Interface mutations in a minibinder designed against an archaeal Nmd3 domain protein

The target is the Nmd3 N-terminal domain-containing protein from Candidatus Woesearchaeota archaeon.

Target sequence: MVKSIEGKHIEYYEAILQLREITDEILEFVEKEIKKAQIHVAKIKEVVNGYDFYLADNSFTRQLGRKLQGKFYGEVLLTTSLVGRKKDKDLHRFTVLFRGINYSKGDLVEYRGEKYLVRGLGQEILLQQPETGRKVNVKWKNNREVKKRSS

Starting minibinder sequence: QITIEIYMSNSLQFAVIRLIRLIRRGRVSREDFFDFIRRIRESGDERAERIERELREIFRRSR

Co-folded model of the target and the binder:
Amino acid sequence: MVKSIEGKHIEYYEAILQLREITDEILEFVEKEIKKAQIHVAKIKEVVNGYDFYLADNSFTRQLGRKLQGKFYGEVLLTTSLVGRKKDKDLHRFTVLFRGINYSKGDLVEYRGEKYLVRGLGQEILLQQPETGRKVNVKWKNNREVKKRSS
Amino acid sequence: QITIEIYMSNSLQFAVIRLIRLIRRGRVSREDFFDFIRRIRESGDERAERIERELREIFRRSR
Repeated sequence: MVKSIEGKHIEYYEAILQLREITDEILEFVEKEIKKAQIHVAKIKEVVNGYDFYLADNSFTRQLGRKLQGKFYGEVLLTTSLVGRKKDKDLHRFTVLFRGINYSKGDLVEYRGEKYLVRGLGQEILLQQPETGRKVNVKWKNNREVKKRSS
Repeated sequence: QITIEIYMSNSLQFAVIRLIRLIRRGRVSREDFFDFIRRIRESGDERAERIERELREIFRRSR
């Protein structure tokens, strides 16, 4: 039984959770959180390297985005769009993107044409050039510019 | 690459996702696949027929 659809059609949703470049562990976490909160999932769309979850609860979806960022490393982006009005209030659809990474501390990566070692993953991505020792902090919004290298 | 829309009960949705990921990794035998399809058919979910067709196509292409 799911609580978030009471009194609404089975196709009802308020938010979209977009997952990109994620692991089985992240999917399991998302599944557990959805089940624990009893949130209705109207549909799931598989896309290249990810999934779009159509969820019936805006607040849950925003909170899940924050939990993902706190538990796993990656970019979180929240967007909103106006979809209508209800009882003189604007209605918004929230889209929460979580984009994971495929590298970890110690890996060799390329960033803006230069090679770096990943030295830290936290509030930002800390990179260091092996030959100079020079460090660069990369904001998560720019994580797609960081590409894992094998050599 | 095939994009799939999954309209099913919450529990079945996640089971389908897990199966697709295993198929794409080559970790699903023909026997395991048909056992899963039988489980979907027996679930009584009205949307099972559409999902079954999509899963069979994914499985066929992965072979």

All structures are computed models of binder and target, and all binding outcomes are predicted from them rather than measured.

Round 1 applies F14L to the starting design, which is the initial reference. Phe14, on the binder's first helix, rests against target Glu31, Ile34 and Phe53. When F14L is introduced, predicted binding is greatly weakened. The variant cannot be placed reliably on the target, which suggests that leucine is too small to replace the aromatic ring.

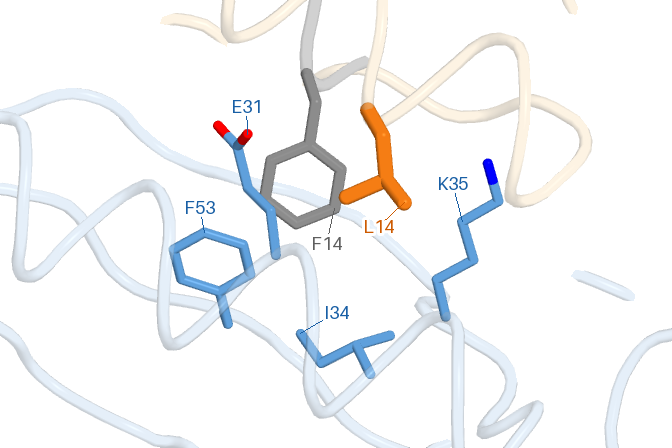
F14L is shown with the old side chain in gray, the new one in orange, and target Glu31, Ile34, Lys35 and Phe53 in blue. Each close-up shows one of several predicted models, with close polar atoms joined by dashes; a bond that most other predictions lack is treated as absent in the text.

Round 2 examines Y7S+N10Y. Binder loop residue Tyr7 hydrogen-bonds to target Lys43, and helix residue Asn10 to the backbone of target Ile39 and Val41. Modeled binding is sharply diminished by the pair. Ser7 still touches target Lys43 and Tyr10 spreads over target Val2, Ile34, Lys35 and Val41, but the hydrogen bonds disappear. Added surface contact apparently cannot replace them.

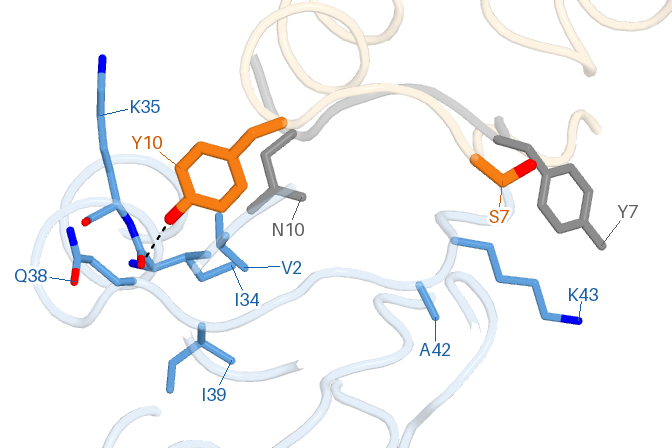
Y7S+N10Y is shown with target residues including Val2, Ile34, Lys35, Ile39 and Lys43.

Round 3 tests I17D+R21M. Binder Ile17 lies on target Ile44, Tyr51 and Phe53, while Arg21, a helical turn away, forms a salt bridge with target Asp24, touches Leu27 and hydrogen-bonds to Tyr51. The predicted verdict is strongly unfavorable, and no dependable complex emerges. Burying a carboxylate in a hydrophobic patch and removing arginine's polar contacts could both contribute.

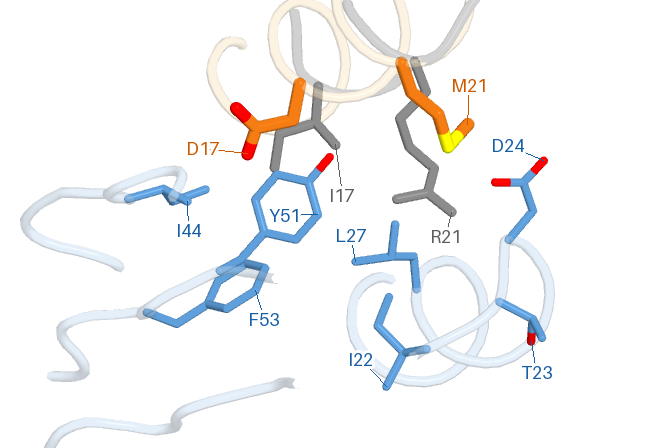
I17D+R21M is laid onto the earlier design's pose, near target Asp24, Leu27, Ile44, Tyr51 and Phe53.

Round 4 introduces T3R+I20L. Thr3, on the binder's first strand, contacts target Lys45, and helix residue Ile20 only grazes target Glu46. Against the reference, the pair likely wins on predicted binding, and it becomes the new reference. Arg3 makes a backbone hydrogen bond with target Glu46 and lies along Glu46, Val47 and Val48, while binder Leu20 remains peripheral. Extended strand pairing is a plausible reason, although neither mutation is tested alone.

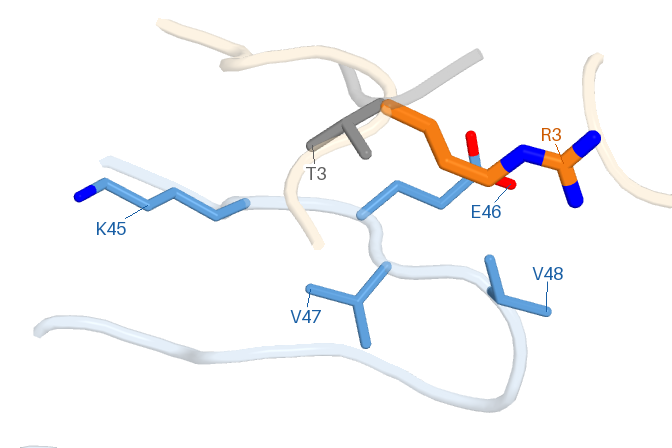
T3R is shown beside target Lys45, Glu46, Val47 and Val48.

Round 5 tests I4P+Y7H. Binder Ile4 pairs its backbone with target Glu46, and binder Tyr7 hydrogen-bonds to target Lys43. Set against the reference, the variant has far inferior computed binding. Pro4 retains a backbone hydrogen bond, but His7 touches Lys43 without bonding to it, and binder Glu5 loses a salt bridge to target Lys45. Either a strained strand or the lost tyrosine bond could be responsible.

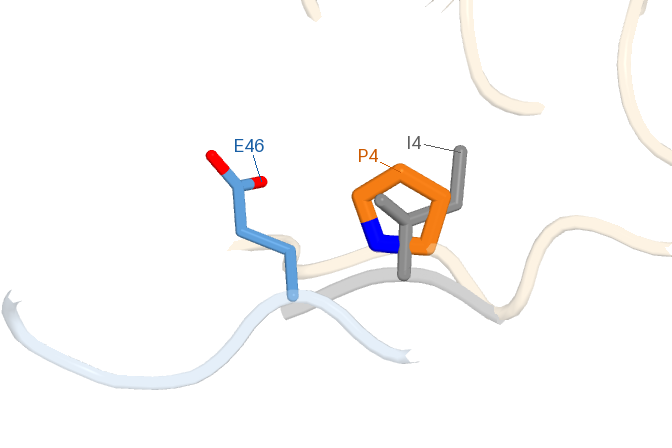
I4P is shown next to target Glu46.

Round 6 takes I4P alone, replacing the isoleucine that pairs with and leans on target Glu46. When it enters the reference, predicted binding declines steeply. The binder shifts, Pro4 has no lasting contact, and binder Arg3 and Glu5 release target Val47 and Lys45, respectively. Proline lacks an amide hydrogen and restricts the backbone, so it probably disturbs the neighboring strand residues too.

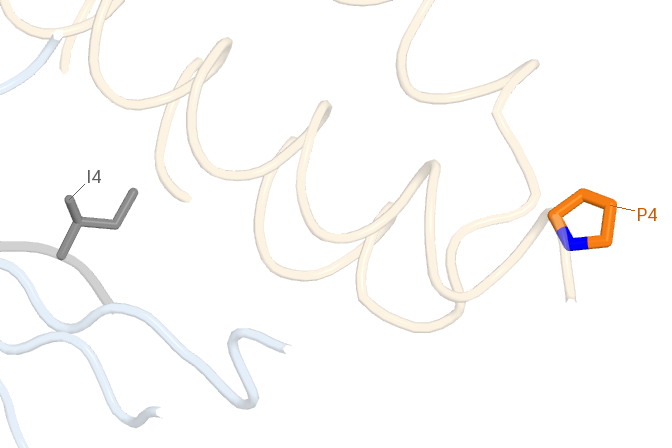
I4P is shown with the old binder laid onto the new pose and no target residue close enough to draw.

Round 7 combines I4P+R21M, altering the strand contact with target Glu46 and the helix contacts with target Asp24, Leu27 and Tyr51. With both introduced, modeled binding is severely weakened. The binder's position becomes uncertain. Since proline is already damaging alone, the cost of methionine cannot be separated.

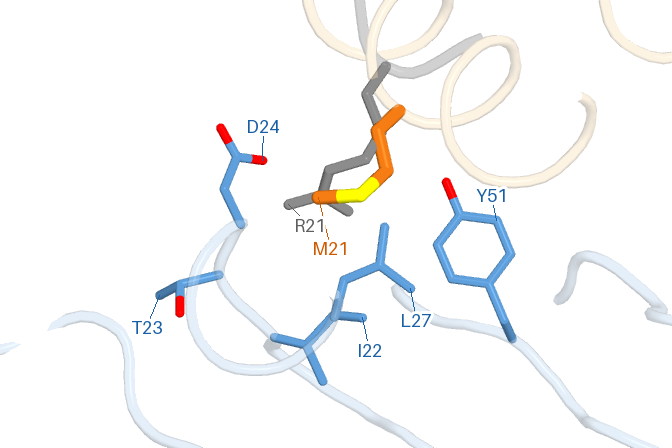
R21M is shown with target Ile22, Thr23, Asp24, Leu27 and Tyr51.

Round 8 examines F14L+I17F, at the binder residues that together cover target Glu31, Ile34, Ile44, Tyr51 and Phe53. Expected binding is greatly diminished. Phe17 additionally reaches target Leu27 and Glu31, but Leu14 loses target Phe53, the binder moves, and its Ile4 no longer pairs with target Glu46. A ring at position 17 seemingly cannot stand in for one at 14.

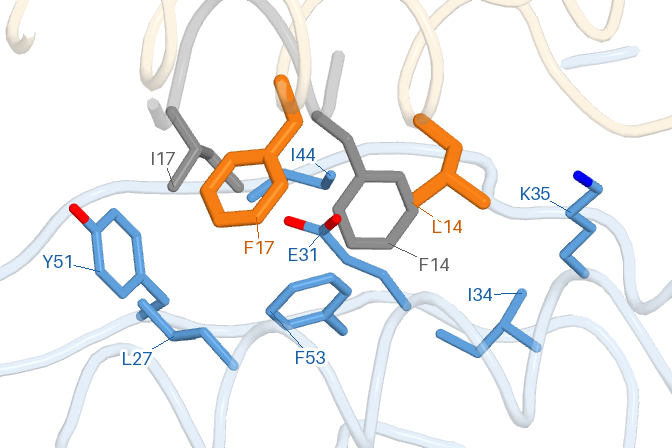
F14L+I17F is shown among target Leu27, Glu31, Ile34, Ile44, Tyr51 and Phe53.

Round 9 tests I4P+I17V, changing the isoleucine paired with target Glu46 and the one seated on target Ile44, Tyr51 and Phe53. The predicted verdict is unfavorable. In a shifted pose, Pro4 disengages, and Val17 touches target Leu27, Ile44 and Tyr51 but misses Phe53. The loss is milder than with I4P alone, hinting that valine is tolerated, at least alongside proline.

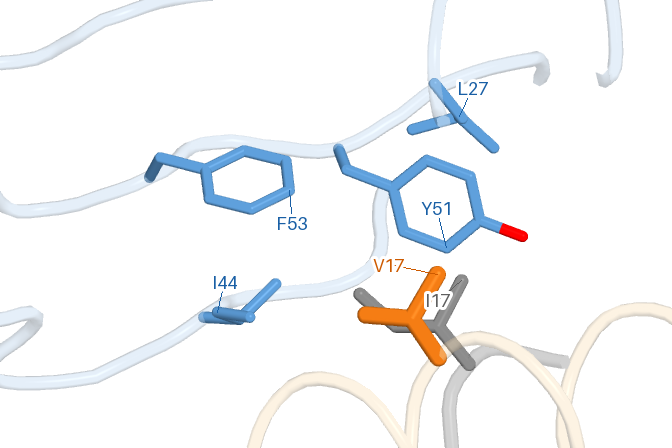
I17V is shown with target Leu27, Ile44, Tyr51 and Phe53.

Round 10 introduces I4W+R21K, where binder Ile4 meets target Glu46 and binder Arg21 engages target Asp24, Leu27 and Tyr51. Against the reference, the pair is predicted to lose by a wide margin. Trp4 keeps the backbone pairing and adds target Ile44 and Tyr51, while Lys21 trades target Asp24 and Tyr51 for Glu28. The binder moves and its Asn10 loses its backbone partners, a cost that may outweigh the new contacts.

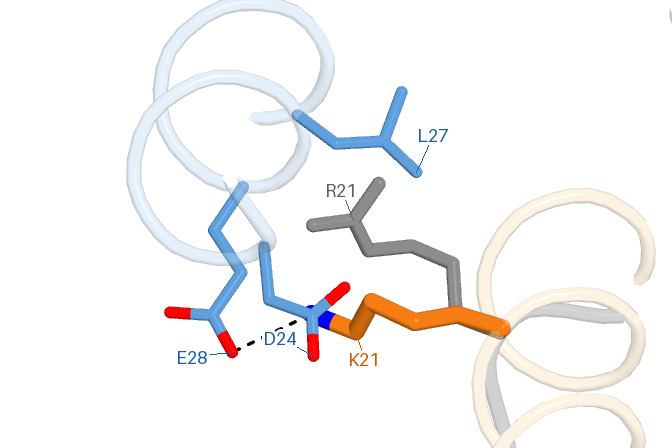
R21K is shown near target Asp24, Leu27 and Glu28, with the old binder laid onto the new pose.

Round 11 tests N10S+F14D. Binder Asn10 bonds to the backbone of target Ile39 and Val41, and binder Phe14 covers target Glu31, Ile34 and Phe53. Compared with the reference, computed binding is far inferior. The pose changes, leaving Ser10 with only glancing contacts and Asp14 against target Lys35. Serine is probably too short for asparagine's bonds, and aspartate ill suited to a nonpolar patch beside a glutamate.

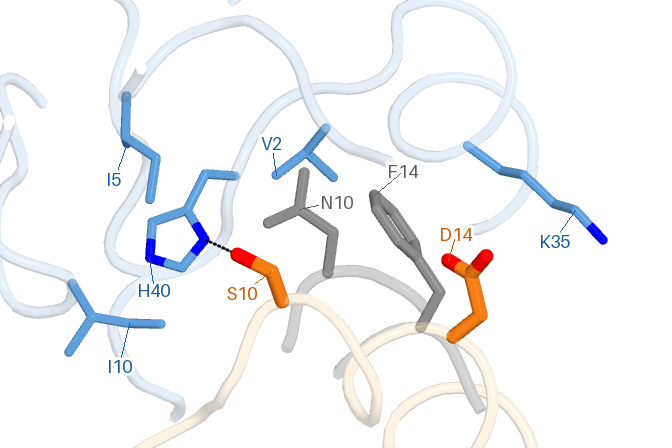
N10S+F14D is shown near target Val2, Ile10, Lys35 and His40, with the old binder laid onto the new pose.

Round 12 makes R63Q at the binder's C-terminus, where arginine has no persistent target contact. With this mutation, predicted binding holds steady, and the reference is retained. Glutamine also stays clear of the target, which likely explains the tie.

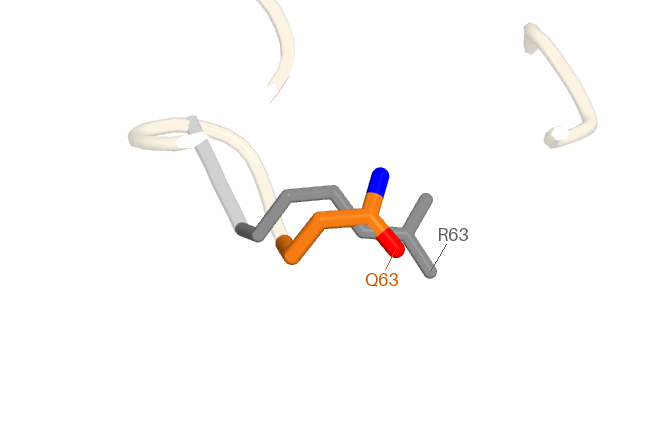
R63Q is shown with no target residue close enough to draw.

Round 13 tests Q13L+L20Q on the helix. Binder Gln13 hydrogen-bonds to the backbone of target Val41 and touches Val41 and Ile44, while binder Leu20 skims target Glu46. When the pair is introduced, modeled binding is much weakened. Leu13 keeps the nonpolar contacts without the hydrogen bond, and Gln20 remains marginal. The binder shifts and its Ile4 unpairs from target Glu46, so the penalty may come through the strand.

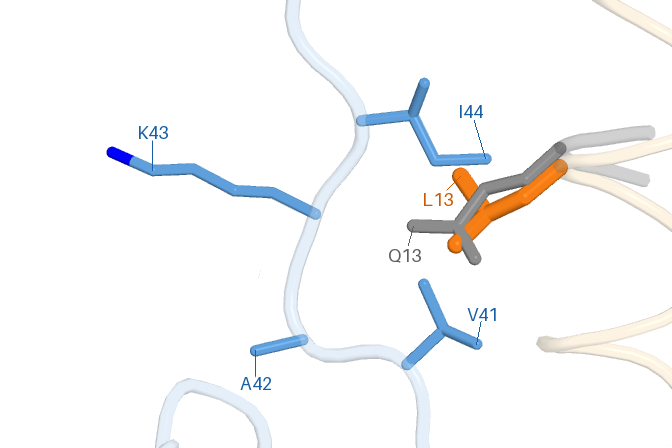
Q13L is shown with target Val41, Ala42, Lys43 and Ile44.

Round 14 examines I6M, at a binder strand residue whose backbone pairs with target Ile44. Predicted binding is essentially unaffected, and the mutation is not kept. Met6 preserves the pairing and rests against Ile44, suggesting that the backbone bond matters more than the choice between these hydrophobic side chains.

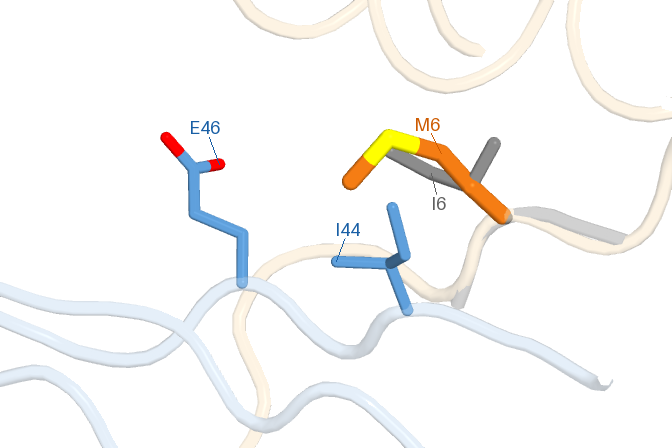
I6M is shown beside target Ile44 and Glu46.

Round 15 makes Q13G, removing the side chain that bonds to the backbone of target Val41 and touches Ile44. The predicted verdict is favorable, and Q13G joins T3R+I20L in the reference. Gly13 only brushes target Ile44, so the contacts do not explain the gain. One possibility is that a side chain here crowds the target strand and the helix settles better without it.

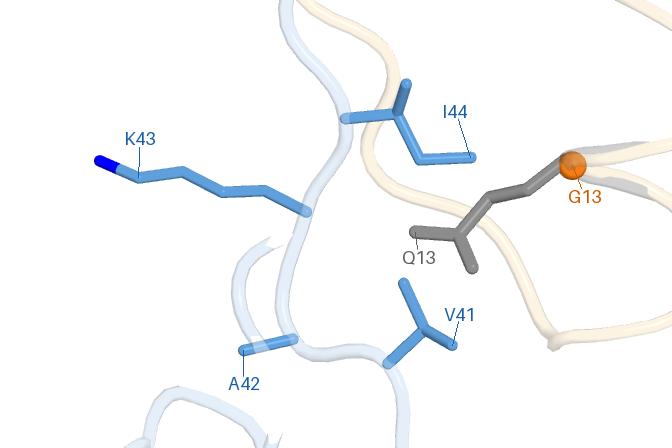
Q13G is shown with target Val41, Ala42, Lys43 and Ile44.

Round 16 introduces I6L+I17Q. Binder Ile6 pairs with and touches target Ile44, and binder Ile17 sits on target Ile44, Tyr51 and Phe53. Against the reference, the variant is expected to lose heavily on binding. No trustworthy arrangement is obtained. A polar amide on the hydrophobic patch seems the likelier cause, though the conservative strand mutation may contribute.

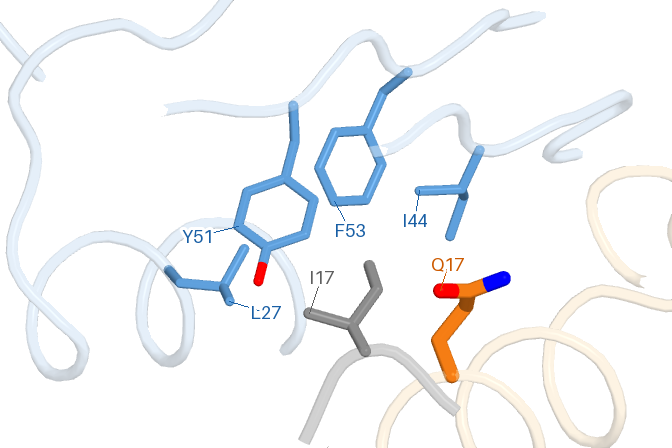
I17Q is shown with target Leu27, Ile44, Tyr51 and Phe53.

Round 17 tests I2L+R18V. Binder Ile2, just before the strand, touches target Lys45, and helix residue Arg18 forms a salt bridge with target Glu31. Set against the reference, the variant has far inferior predicted binding. Leu2 merely grazes target Glu46, and Val18 makes no stable contact. Binder Arg3 also loses its backbone bond to target Glu46, and binder Glu5 its bridge to target Lys45. Any of these lost polar contacts could matter.

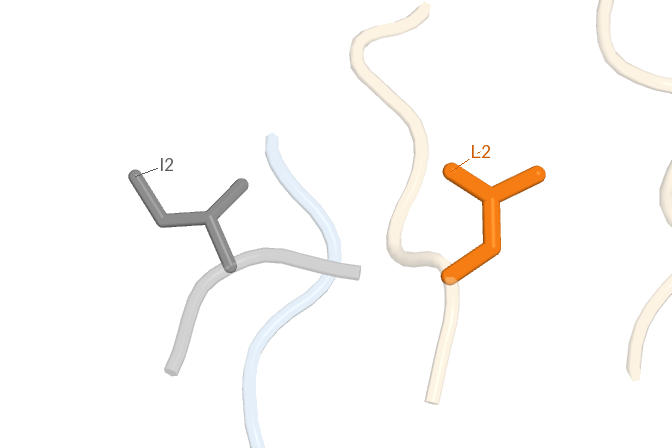
I2L is shown with the old binder laid onto the new pose and no target residue within drawing distance.

Round 18 makes G13K, at the glycine lying just within reach of target Ile44. When lysine is introduced, computed binding declines sharply. Lys13 hydrogen-bonds to the backbone of target Val41 and touches Val41, Lys43 and Ile44, so lack of contact is not the explanation. Together with the glutamine and leucine variants, this suggests that bulk here costs more than its contacts return.

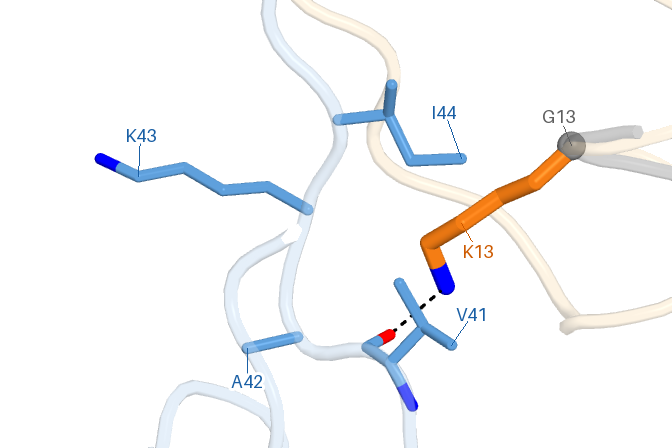
G13K is shown with target Val41, Ala42, Lys43 and Ile44.

Round 19 takes I2L alone, replacing the isoleucine that touches target Lys45. Predicted binding is left essentially unchanged, and the reference stands. Leu2 again skims target Glu46, and the same Arg3 backbone bond and Glu5 salt bridge are lost from the binder as in round 17. These appear dispensable, which points to R18V and the missing bridge to target Glu31 as the main cause of that earlier decline.

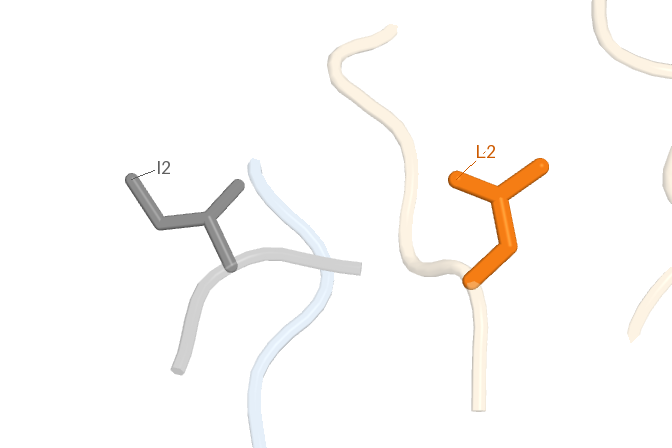
I2L is shown with the old binder overlaid on the new pose and no target residue near enough to draw.

The best design overall is the round 15 variant, carrying T3R+Q13G+I20L. It is predicted to bind better than the starting design, and its interface is modeled with confidence.

Final sequence: QIRIEIYMSNSLGFAVIRLLRLIRRGRVSREDFFDFIRRIRESGDERAERIERELREIFRRSR

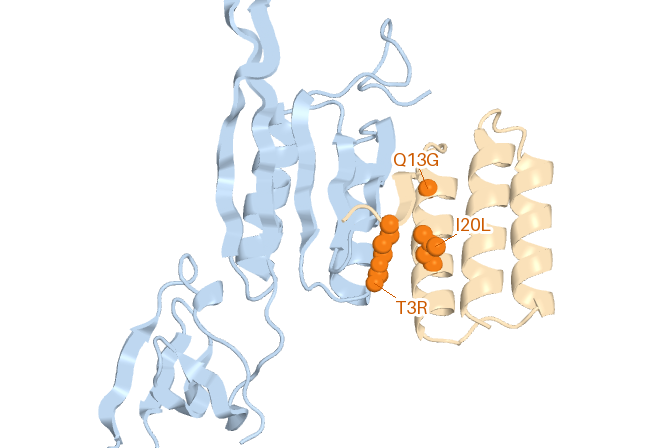
The final complex is shown with the target in pale blue, the binder in pale orange, and the side chains that differ from the start as orange spheres.

Against this target, the predictions favor a binder that pairs a strand with the target's strand and lays a helix over the adjoining hydrophobic patch. Binder positions 4 and 6 need a regular backbone facing target Glu46 and Ile44, with isoleucine serving at both and methionine tolerated at 6. Arg3 and Leu20 are favored as a pair, while positions 2 and 63 accept the substitutions tried.

On the binder's helix, the predictions favor an aromatic Phe14 against target Ile34 and Phe53, an aliphatic Ile17 against target Ile44, Tyr51 and Phe53, and glycine at 13. Polar residues flank this core: Asn10 bonds to the target backbone, Arg18 pairs with target Glu31, and Arg21 with target Asp24. Binder Arg24 and Arg25 bridge to target Glu46 and Asp24, respectively, but are never varied.

The clearest substitutions to avoid are proline at binder position 4, lysine at 13 and leucine at 14, each strongly disfavored alone. Combined mutations also argue, less directly, against polar residues at 14 or 17 and against replacing Tyr7, Asn10, Arg18 or Arg21. Extra contacts do not by themselves improve predicted binding, particularly when they come with a shift in the binder's pose.